Interviewer: What surface does this 68-residue minibinder cover?

Designer: A patch of strands, loops and helix on the ribosomal silencing factor RsfS from Bacteroidota. All structures and effects on binding here are computed, not measured.

Interviewer: The target sequence is: MTGIDLWEFHVAVKNHDIHMNSEALSNIVVKGMQERKAQDITILDLTAVKNAVADYFVICSATSDTQADSISESIEKFVHKEANEKPWMTEGKNNKEWILIDFANVVAHVFKNDKRDHYNLESLWGDAKIIEVESV

The starting binder is: MLTEQERVQKILDLFASAERDFRDDIGLLRRIRDFLLSVAKSLGLSEASQEIIKQHLNIRLSRAERAQ

Here is the predicted structure of the unmutated complex.
Amino acid sequence: MTGIDLWEFHVAVKNHDIHMNSEALSNIVVKGMQERKAQDITILDLTAVKNAVADYFVICSATSDTQADSISESIEKFVHKEANEKPWMTEGKNNKEWILIDFANVVAHVFKNDKRDHYNLESLWGDAKIIEVESV
Amino acid sequence: MLTEQERVQKILDLFASAERDFRDDIGLLRRIRDFLLSVAKSLGLSEASQEIIKQHLNIRLSRAERAQ
Repeated sequence: MTGIDLWEFHVAVKNHDIHMNSEALSNIVVKGMQERKAQDITILDLTAVKNAVADYFVICSATSDTQADSISESIEKFVHKEANEKPWMTEGKNNKEWILIDFANVVAHVFKNDKRDHYNLESLWGDAKIIEVESV
Repeated sequence: MLTEQERVQKILDLFASAERDFRDDIGLLRRIRDFLLSVAKSLGLSEASQEIIKQHLNIRLSRAERAQ
């Protein structure tokens, strides 16, 4: 009988929940956007993109500062309620033209319309998969 | 089809726009820099071009931070 292997110890160390299903989380973000009638909701699937910073971007457009704030709050509410998760970081609340909500492997982007078109995140990666989400 | 130099210039121009649009939102500018560096890498730009982008974006971000 050999002693305790470092391999057996390594195998016994459990990895819980690090693999929260990023696709499922992206769909919850979409629900939060839909609740406040965000426009042009798009999922950018980055899972095949080498060296990407996230698995998914979920991107939408807002028509006003007030709507952008309302959408961002709805996203956080839905993600908390349905996935029991909070953002790691939220940026852009002061400017309200590009609000970024970082859930680690999923990043939500709420743009005012003209900034959505200007930055066009969908076009930055050549091999990202673009999934358009139907309104309502 | 864009050349490598044209892709570098697009990335630099996009950050310059973000710096103008969001000059008071340093946290957002840092995230945008990180996204654009990731884009340069995933497009397979040369190591020299990635370094050029990195240096330019870091200098511009540092200037934005000091203006606060």

In the binder, Ala18 packs against target Tyr119, Asp25 hydrogen-bonds to Gly92 and Asn95, and Ser38 to Asn51. Can p.Ala18Ser, p.Asp25Asn and p.Ser38Ala together be regarded as beneficial?

Designer: No, they are predicted to be very detrimental. No reliable pose emerges, so contacts cannot explain why. The parent sequence, meaning the best design so far, only takes up changes from steps that improve it.

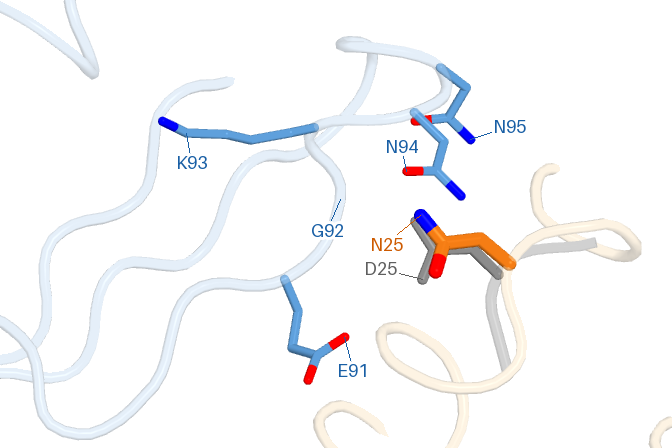
Binder p.Asp25Asn near target Gly92 and Asn95, with the old side chain gray, the new orange and target residues blue. Only one of the repeated predictions is pictured each time, with dashes for its possible hydrogen bonds; the discussion ignores those that don't recur across predictions.

Interviewer: Binder Arg31 touches Met89 and salt-bridges to Asp102, Phe35 meets Phe57, and Ser42 hydrogen-bonds to Trp125. Do p.Arg31Ala, p.Phe35Gln and p.Ser42Gly tighten the hold?

Designer: Seemingly yes, by prediction, and this becomes the parent sequence. Ala31 meets target Glu91, Gln35 meets Val107, and binder Arg7 gains a hydrogen bond to Leu124's backbone. Smaller side chains may let the helices settle differently.

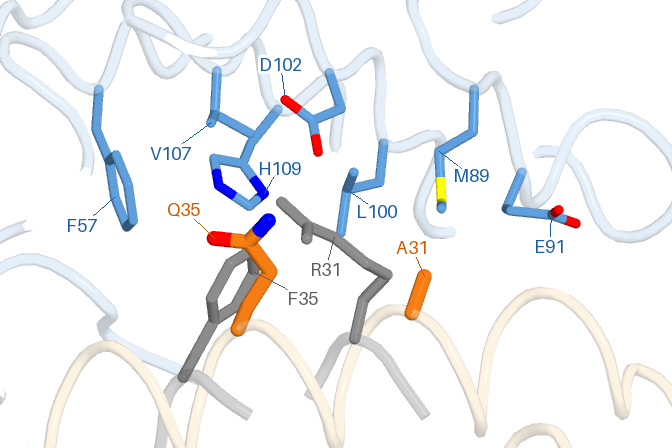
Changes p.Phe35Gln and p.Arg31Ala near target Phe57, Glu91 and Val107.

Interviewer: Binder Asp21 contacts Lys115 and Tyr119, while Ala31 and Gln35 touch Glu91 and Val107. In your view, do p.Asp21Glu, p.Ala31Tyr and p.Gln35Arg make it stick better?

Designer: No, predicted binding is far worse, with no dependable pose. All three side chains grow, so crowding is possible.

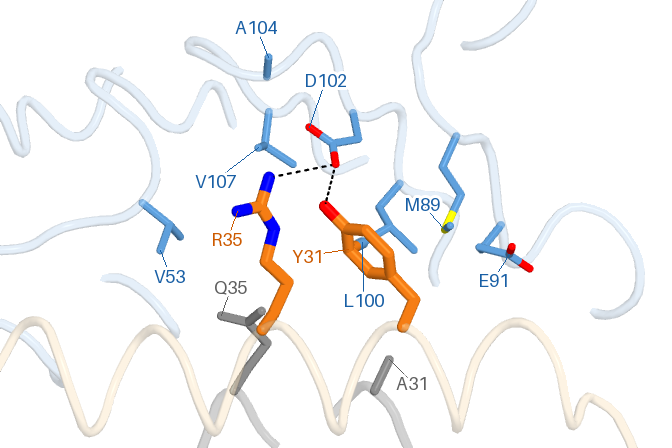
Changes p.Ala31Tyr and p.Gln35Arg near target Glu91 and Val107.

Interviewer: Binder Lys10 hydrogen-bonds to Ser123, and Leu43 rests on Trp125. True or false: p.Lys10Arg with p.Leu43Asn changes binding very little.

Designer: False; modelled binding deteriorates. Arg10 keeps its bond, and Asn43 bonds to the target backbone at Leu124 and Gly126. Those polar contacts probably cannot replace hydrophobic packing.

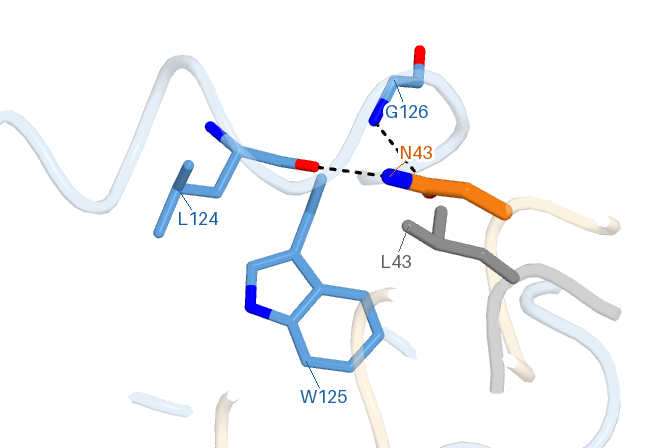
Change p.Leu43Asn near target Leu124, Trp125 and Gly126.

Interviewer: Binder Asp21 contacts Lys115 and Tyr119, Leu28 lies against Glu91 and Gly92, and Gly44 has no steady partner. Does a variant with p.Asp21Glu, p.Leu28Val and p.Gly44Ala bind about as well as the parent sequence?

Designer: No, it is predicted to bind worse. The pose shifts, and none of the three keeps a steady contact. Valine may lack leucine's reach.

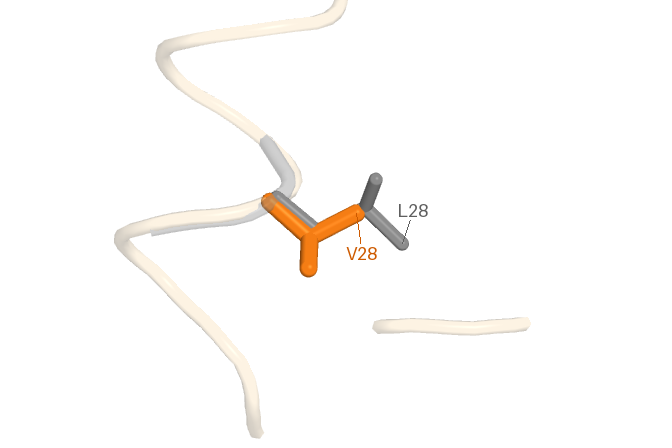
Change p.Leu28Val, with the old binder laid onto the new pose.

Interviewer: Binder Lys10 hydrogen-bonds to Ser123, Ser17 to His118 and Tyr119, and Asp25 to Asn95. Choose a label for p.Lys10Gln, p.Ser17Ile and p.Asp25Thr: beneficial, detrimental or neutral.

Designer: Strongly detrimental, as computed. Lost hydrogen bonds could be responsible, but the placement is too uncertain to tell.

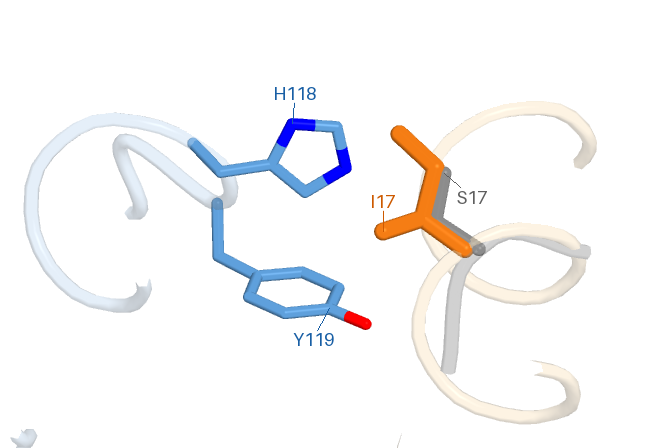
Change p.Ser17Ile, laid onto the earlier pose, near target His118 and Tyr119.

Interviewer: Binder Leu2 and Gln5 lack steady contacts, while Leu14 sits against Trp98, Tyr119 and Leu124. Are p.Leu2Met, p.Gln5Glu and p.Leu14Ile beneficial?

Designer: Yes, the predicted gain is large, and all three carry forward. Met2 grazes target Ser123, Glu5 has no partner, and Ile14 keeps Tyr119 and Leu124. Isoleucine may fit better, but the contacts do not explain so large a gain.

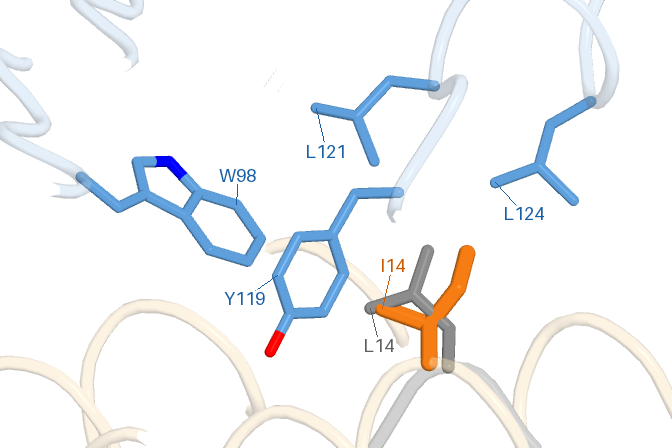
Change p.Leu14Ile near target Trp98, Tyr119 and Leu124.

Interviewer: Binder Glu19 has no steady partner, Ser38 brushes Val53, and Leu43 rests on Trp125. Do p.Glu19Ala, p.Ser38Gly and p.Leu43Phe tighten the grip?

Designer: Seemingly yes; the modelled improvement makes this the parent sequence. Ala19 and Gly38 add no contacts, but Phe43 spans target Leu124 and Trp125. Its ring plausibly covers that hydrophobic patch more fully.

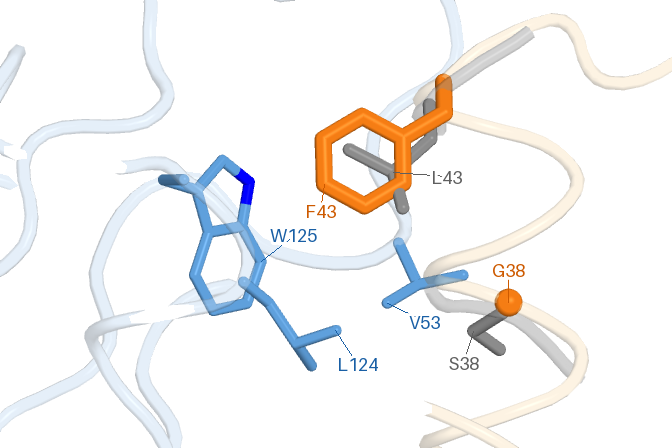
Changes p.Leu43Phe and p.Ser38Gly near target Val53, Leu124 and Trp125.

Interviewer: Besides that ring, the binder has Ala18 against Tyr119 and Asp25 bonded to Asn95. Would you say p.Ala18Phe, p.Asp25Gly and p.Phe43Leu help it stick?

Designer: No, expected binding is far worse, without a trustworthy pose. Bulk at position 18 or a lost bond at 25 might contribute.

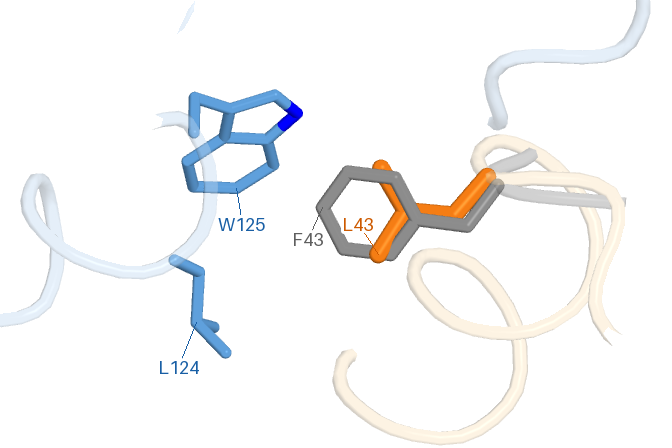
Change p.Phe43Leu, laid onto the earlier pose, near target Leu124 and Trp125.

Interviewer: Binder Val39 touches Trp125, and Ile59 makes no lasting contact. True or false: p.Val39Leu with p.Ile59Glu makes little difference.

Designer: False; predicted binding improves, and both join the parent sequence. Leu39 reaches target Leu46, Phe57 and Trp125, while Glu59 stays off the interface. The longer side chain probably fills hydrophobic space that valine leaves open.

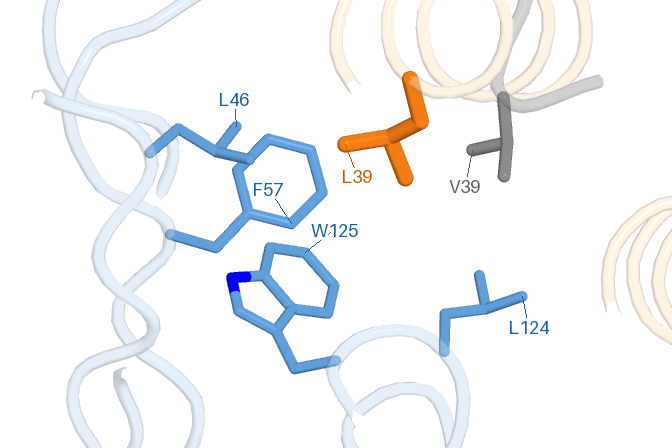
Change p.Val39Leu near target Leu46, Phe57 and Trp125.

Interviewer: Binder Ile11 touches Leu124, and Ile14 touches Tyr119, Leu121 and Leu124. Claim: p.Ile11Met with p.Ile14Trp leaves binding about equal.

Designer: False; it is computed to be far worse. Trp14 adds target Trp98, but Met11 only skims Leu124, and binder Ser17 loses its packing against His118. The large ring may displace the first helix.

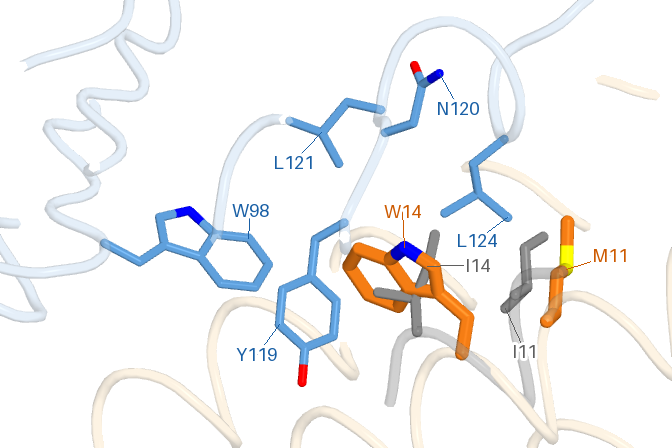
Changes p.Ile14Trp and p.Ile11Met near target Trp98, Tyr119 and Leu124.

Interviewer: Binder Leu28 contacts Glu91 and Gly92, Ala31 contacts Glu91 and Leu100, and Gln35 contacts Phe57 and Val107. Which label suits p.Leu28Val, p.Ala31Gln and p.Gln35Ala?

Designer: Severely detrimental, by prediction. With no credible pose, a poorer fit against the target's strands is only a guess.

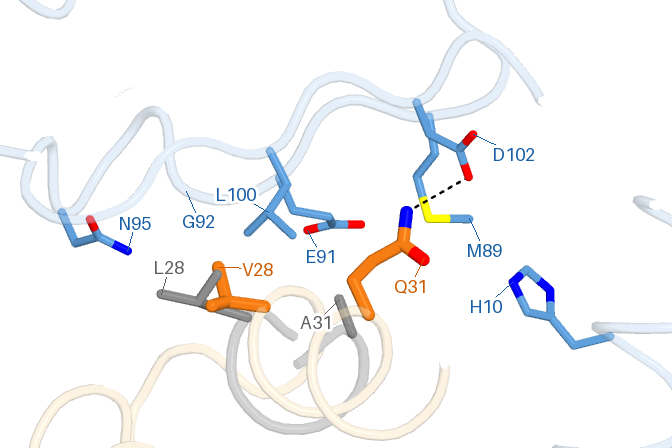
Changes p.Leu28Val and p.Ala31Gln near target Glu91, Gly92 and Leu100.

Interviewer: Binder Ser17 bonds to His118 and Tyr119, Lys41 grazes Asn51, and Phe43 covers Leu46, Leu124 and Trp125. Can p.Ser17Thr, p.Lys41His and p.Phe43Trp be considered beneficial?

Designer: No, they are predicted to be detrimental. His41 settles against target Asn51, but Thr17 loses the hydrogen bonds and Trp43 scarcely reaches Leu124. Both may be too bulky for their sites.

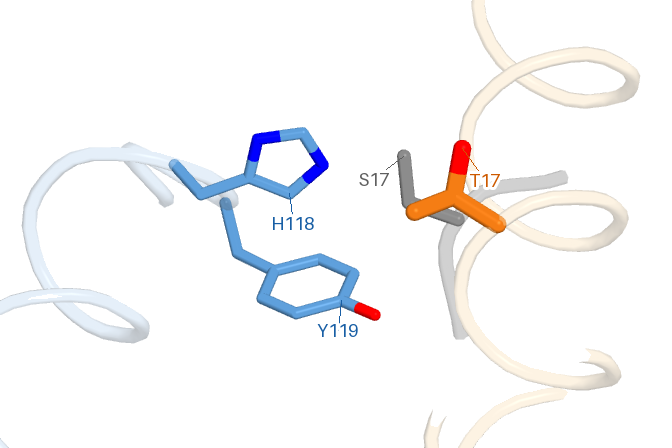
Change p.Ser17Thr near target His118 and Tyr119.

Interviewer: The parent sequence retains those Ser17 and Phe43 contacts, with Leu28 against target Glu91 and Gly92. Do p.Ser17Ala, p.Leu28Ala and p.Phe43Ala give a tighter hold?

Designer: Seemingly not; the modelled grip loosens greatly. Ala17 packs without hydrogen bonds, Ala28 makes only a backbone bond to target Glu91, and Ala43 keeps just Trp125. Alanine probably leaves too much surface uncovered.

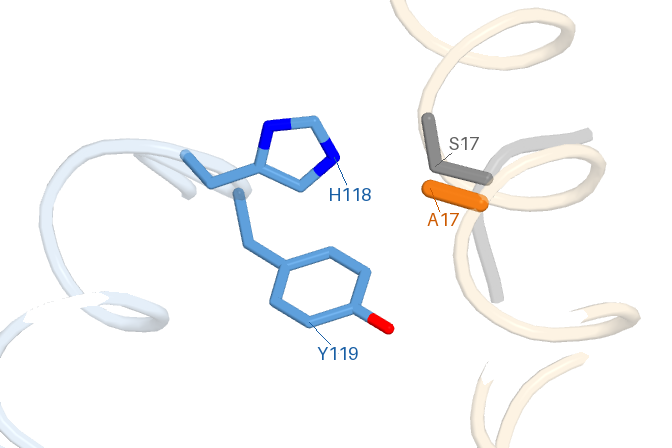
Change p.Ser17Ala near target His118 and Tyr119.

Interviewer: Binder Asp34 has no steady partner, and Gln35 lies on Phe57 and Val107. Do you think p.Asp34Lys and p.Gln35Tyr improve binding?

Designer: No, predicted binding stays roughly where it is, so neither is kept. Lys34 salt-bridges to target Asp102, while Tyr35 hydrogen-bonds to it and adds Val53, Met89 and Leu100. Packing lost at binder positions 14, 28 and 31 may cancel those gains.

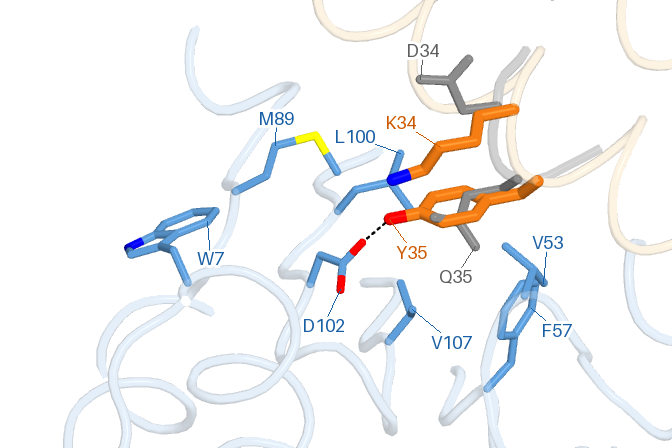
Changes p.Gln35Tyr and p.Asp34Lys near target Phe57, Asp102 and Val107.

Interviewer: Binder Ile32 touches Trp98, Ser17 bonds to His118 and Tyr119, and Phe43 covers the Trp125 patch. True or false: p.Ser17Val, p.Ile32Val and p.Phe43Ile matter very little.

Designer: False; computed binding deteriorates sharply. Val32 still meets target Trp98, but Val17 keeps only packing against Tyr119, and Ile43 only Trp125. Lost hydrogen bonds and reduced coverage probably combine.

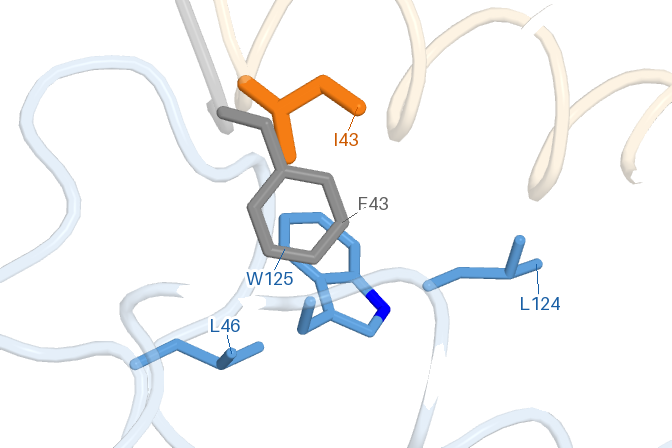
Change p.Phe43Ile near target Leu46, Leu124 and Trp125.

Interviewer: Binder Ser17 has those same bonds, Gly27 brushes Glu91, and Gln35 meets Phe57 and Val107. Claim: with p.Ser17Ala, p.Gly27Ser and p.Gln35Ala, binding matches the parent sequence.

Designer: False; it is predicted to be much worse. Ser27 hydrogen-bonds to target Glu91, but Ala17 loses serine's bonds and Ala35 loses Val107. The new bond apparently cannot compensate.

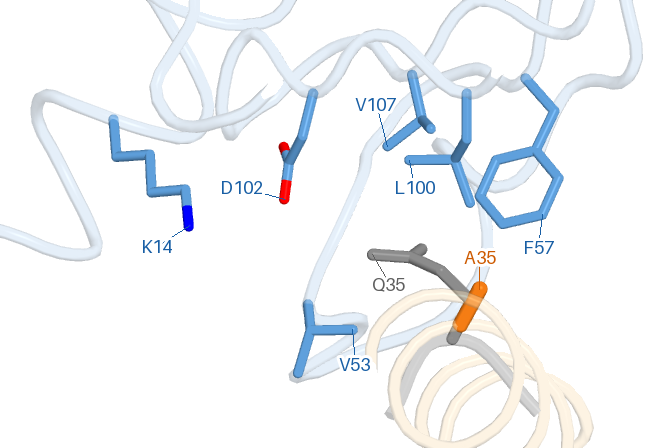
Change p.Gln35Ala near target Phe57 and Val107.

Interviewer: Binder Phe22 nestles among Asn95, Glu97, Trp98 and Tyr119, while Ser17 holds His118 and Tyr119. Is p.Ser17Asp with p.Phe22Arg beneficial, detrimental or neutral?

Designer: Highly detrimental in the prediction. Asp17 touches only target Tyr119, and Arg22 only Asn95. Charged groups are costly to bury and probably suit this aromatic surface poorly.

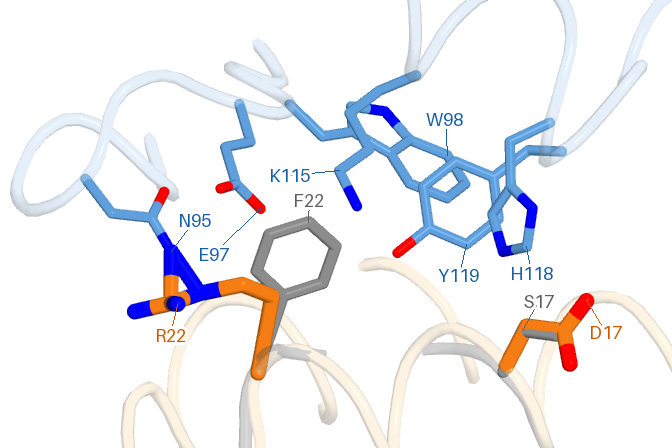
Changes p.Phe22Arg and p.Ser17Asp near target Trp98, His118 and Tyr119.

Interviewer: Binder Ile32 rests on Trp98, Asp34 has no steady partner, and Gln35 meets Phe57 and Val107. Are p.Ile32Trp, p.Asp34Asn and p.Gln35Asn beneficial?

Designer: No, expected binding falls steeply. Trp32 adds target His109, Leu121 and Leu124, Asn34 stays free, and Asn35 makes only glancing contacts. Binder Lys10, Ile11 and Ile14 lose contacts, suggesting that tryptophan wedges the first helix away.

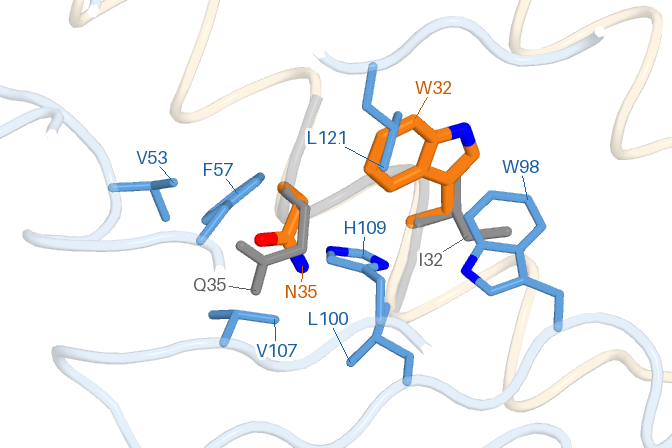
Changes p.Gln35Asn and p.Ile32Trp near target Phe57, Trp98 and Leu121.

Interviewer: Which design is best overall?

Designer: The one from the step adding p.Val39Leu and p.Ile59Glu, predicted to bind far better than the start, with a confidently modelled interface. Its sequence is: MMTEEERVQKILDIFASAARDFRDDIGLLRAIRDQLLGLAKGFGLSEASQEIIKQHLNERLSRAERAQ

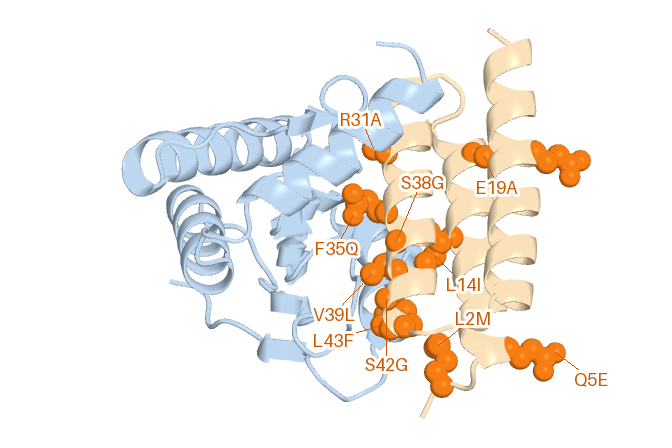
The final complex, target pale blue and binder pale orange, with side chains that differ from the start as orange spheres.

Interviewer: What does this target want from a binder?

Designer: Because the changes come in groups, each position's preference is an inference. On the binder's first helix, the predictions favor isoleucines at 11 and 14 against target Leu124, small Ser17 and Ala18 at the His118 and Tyr119 patch, and Phe22 against Trp98. They also favor keeping binder Asp21 and Asp25 as polar partners for target Lys115 and Asn95.

On the second helix, they favor Leu28, a small Ala31, Ile32 and Gln35 over the target's strands, with tyrosine apparently tolerated at 35. Binder Leu39 and Phe43 supply hydrophobic cover for target Leu46 and Trp125.

They argue against tryptophan at binder positions 14, 32 or 43, replacing Ser17, shortening Leu28, or putting arginine at 22. Extra contacts at one position appear to offer little when they cost the fit elsewhere.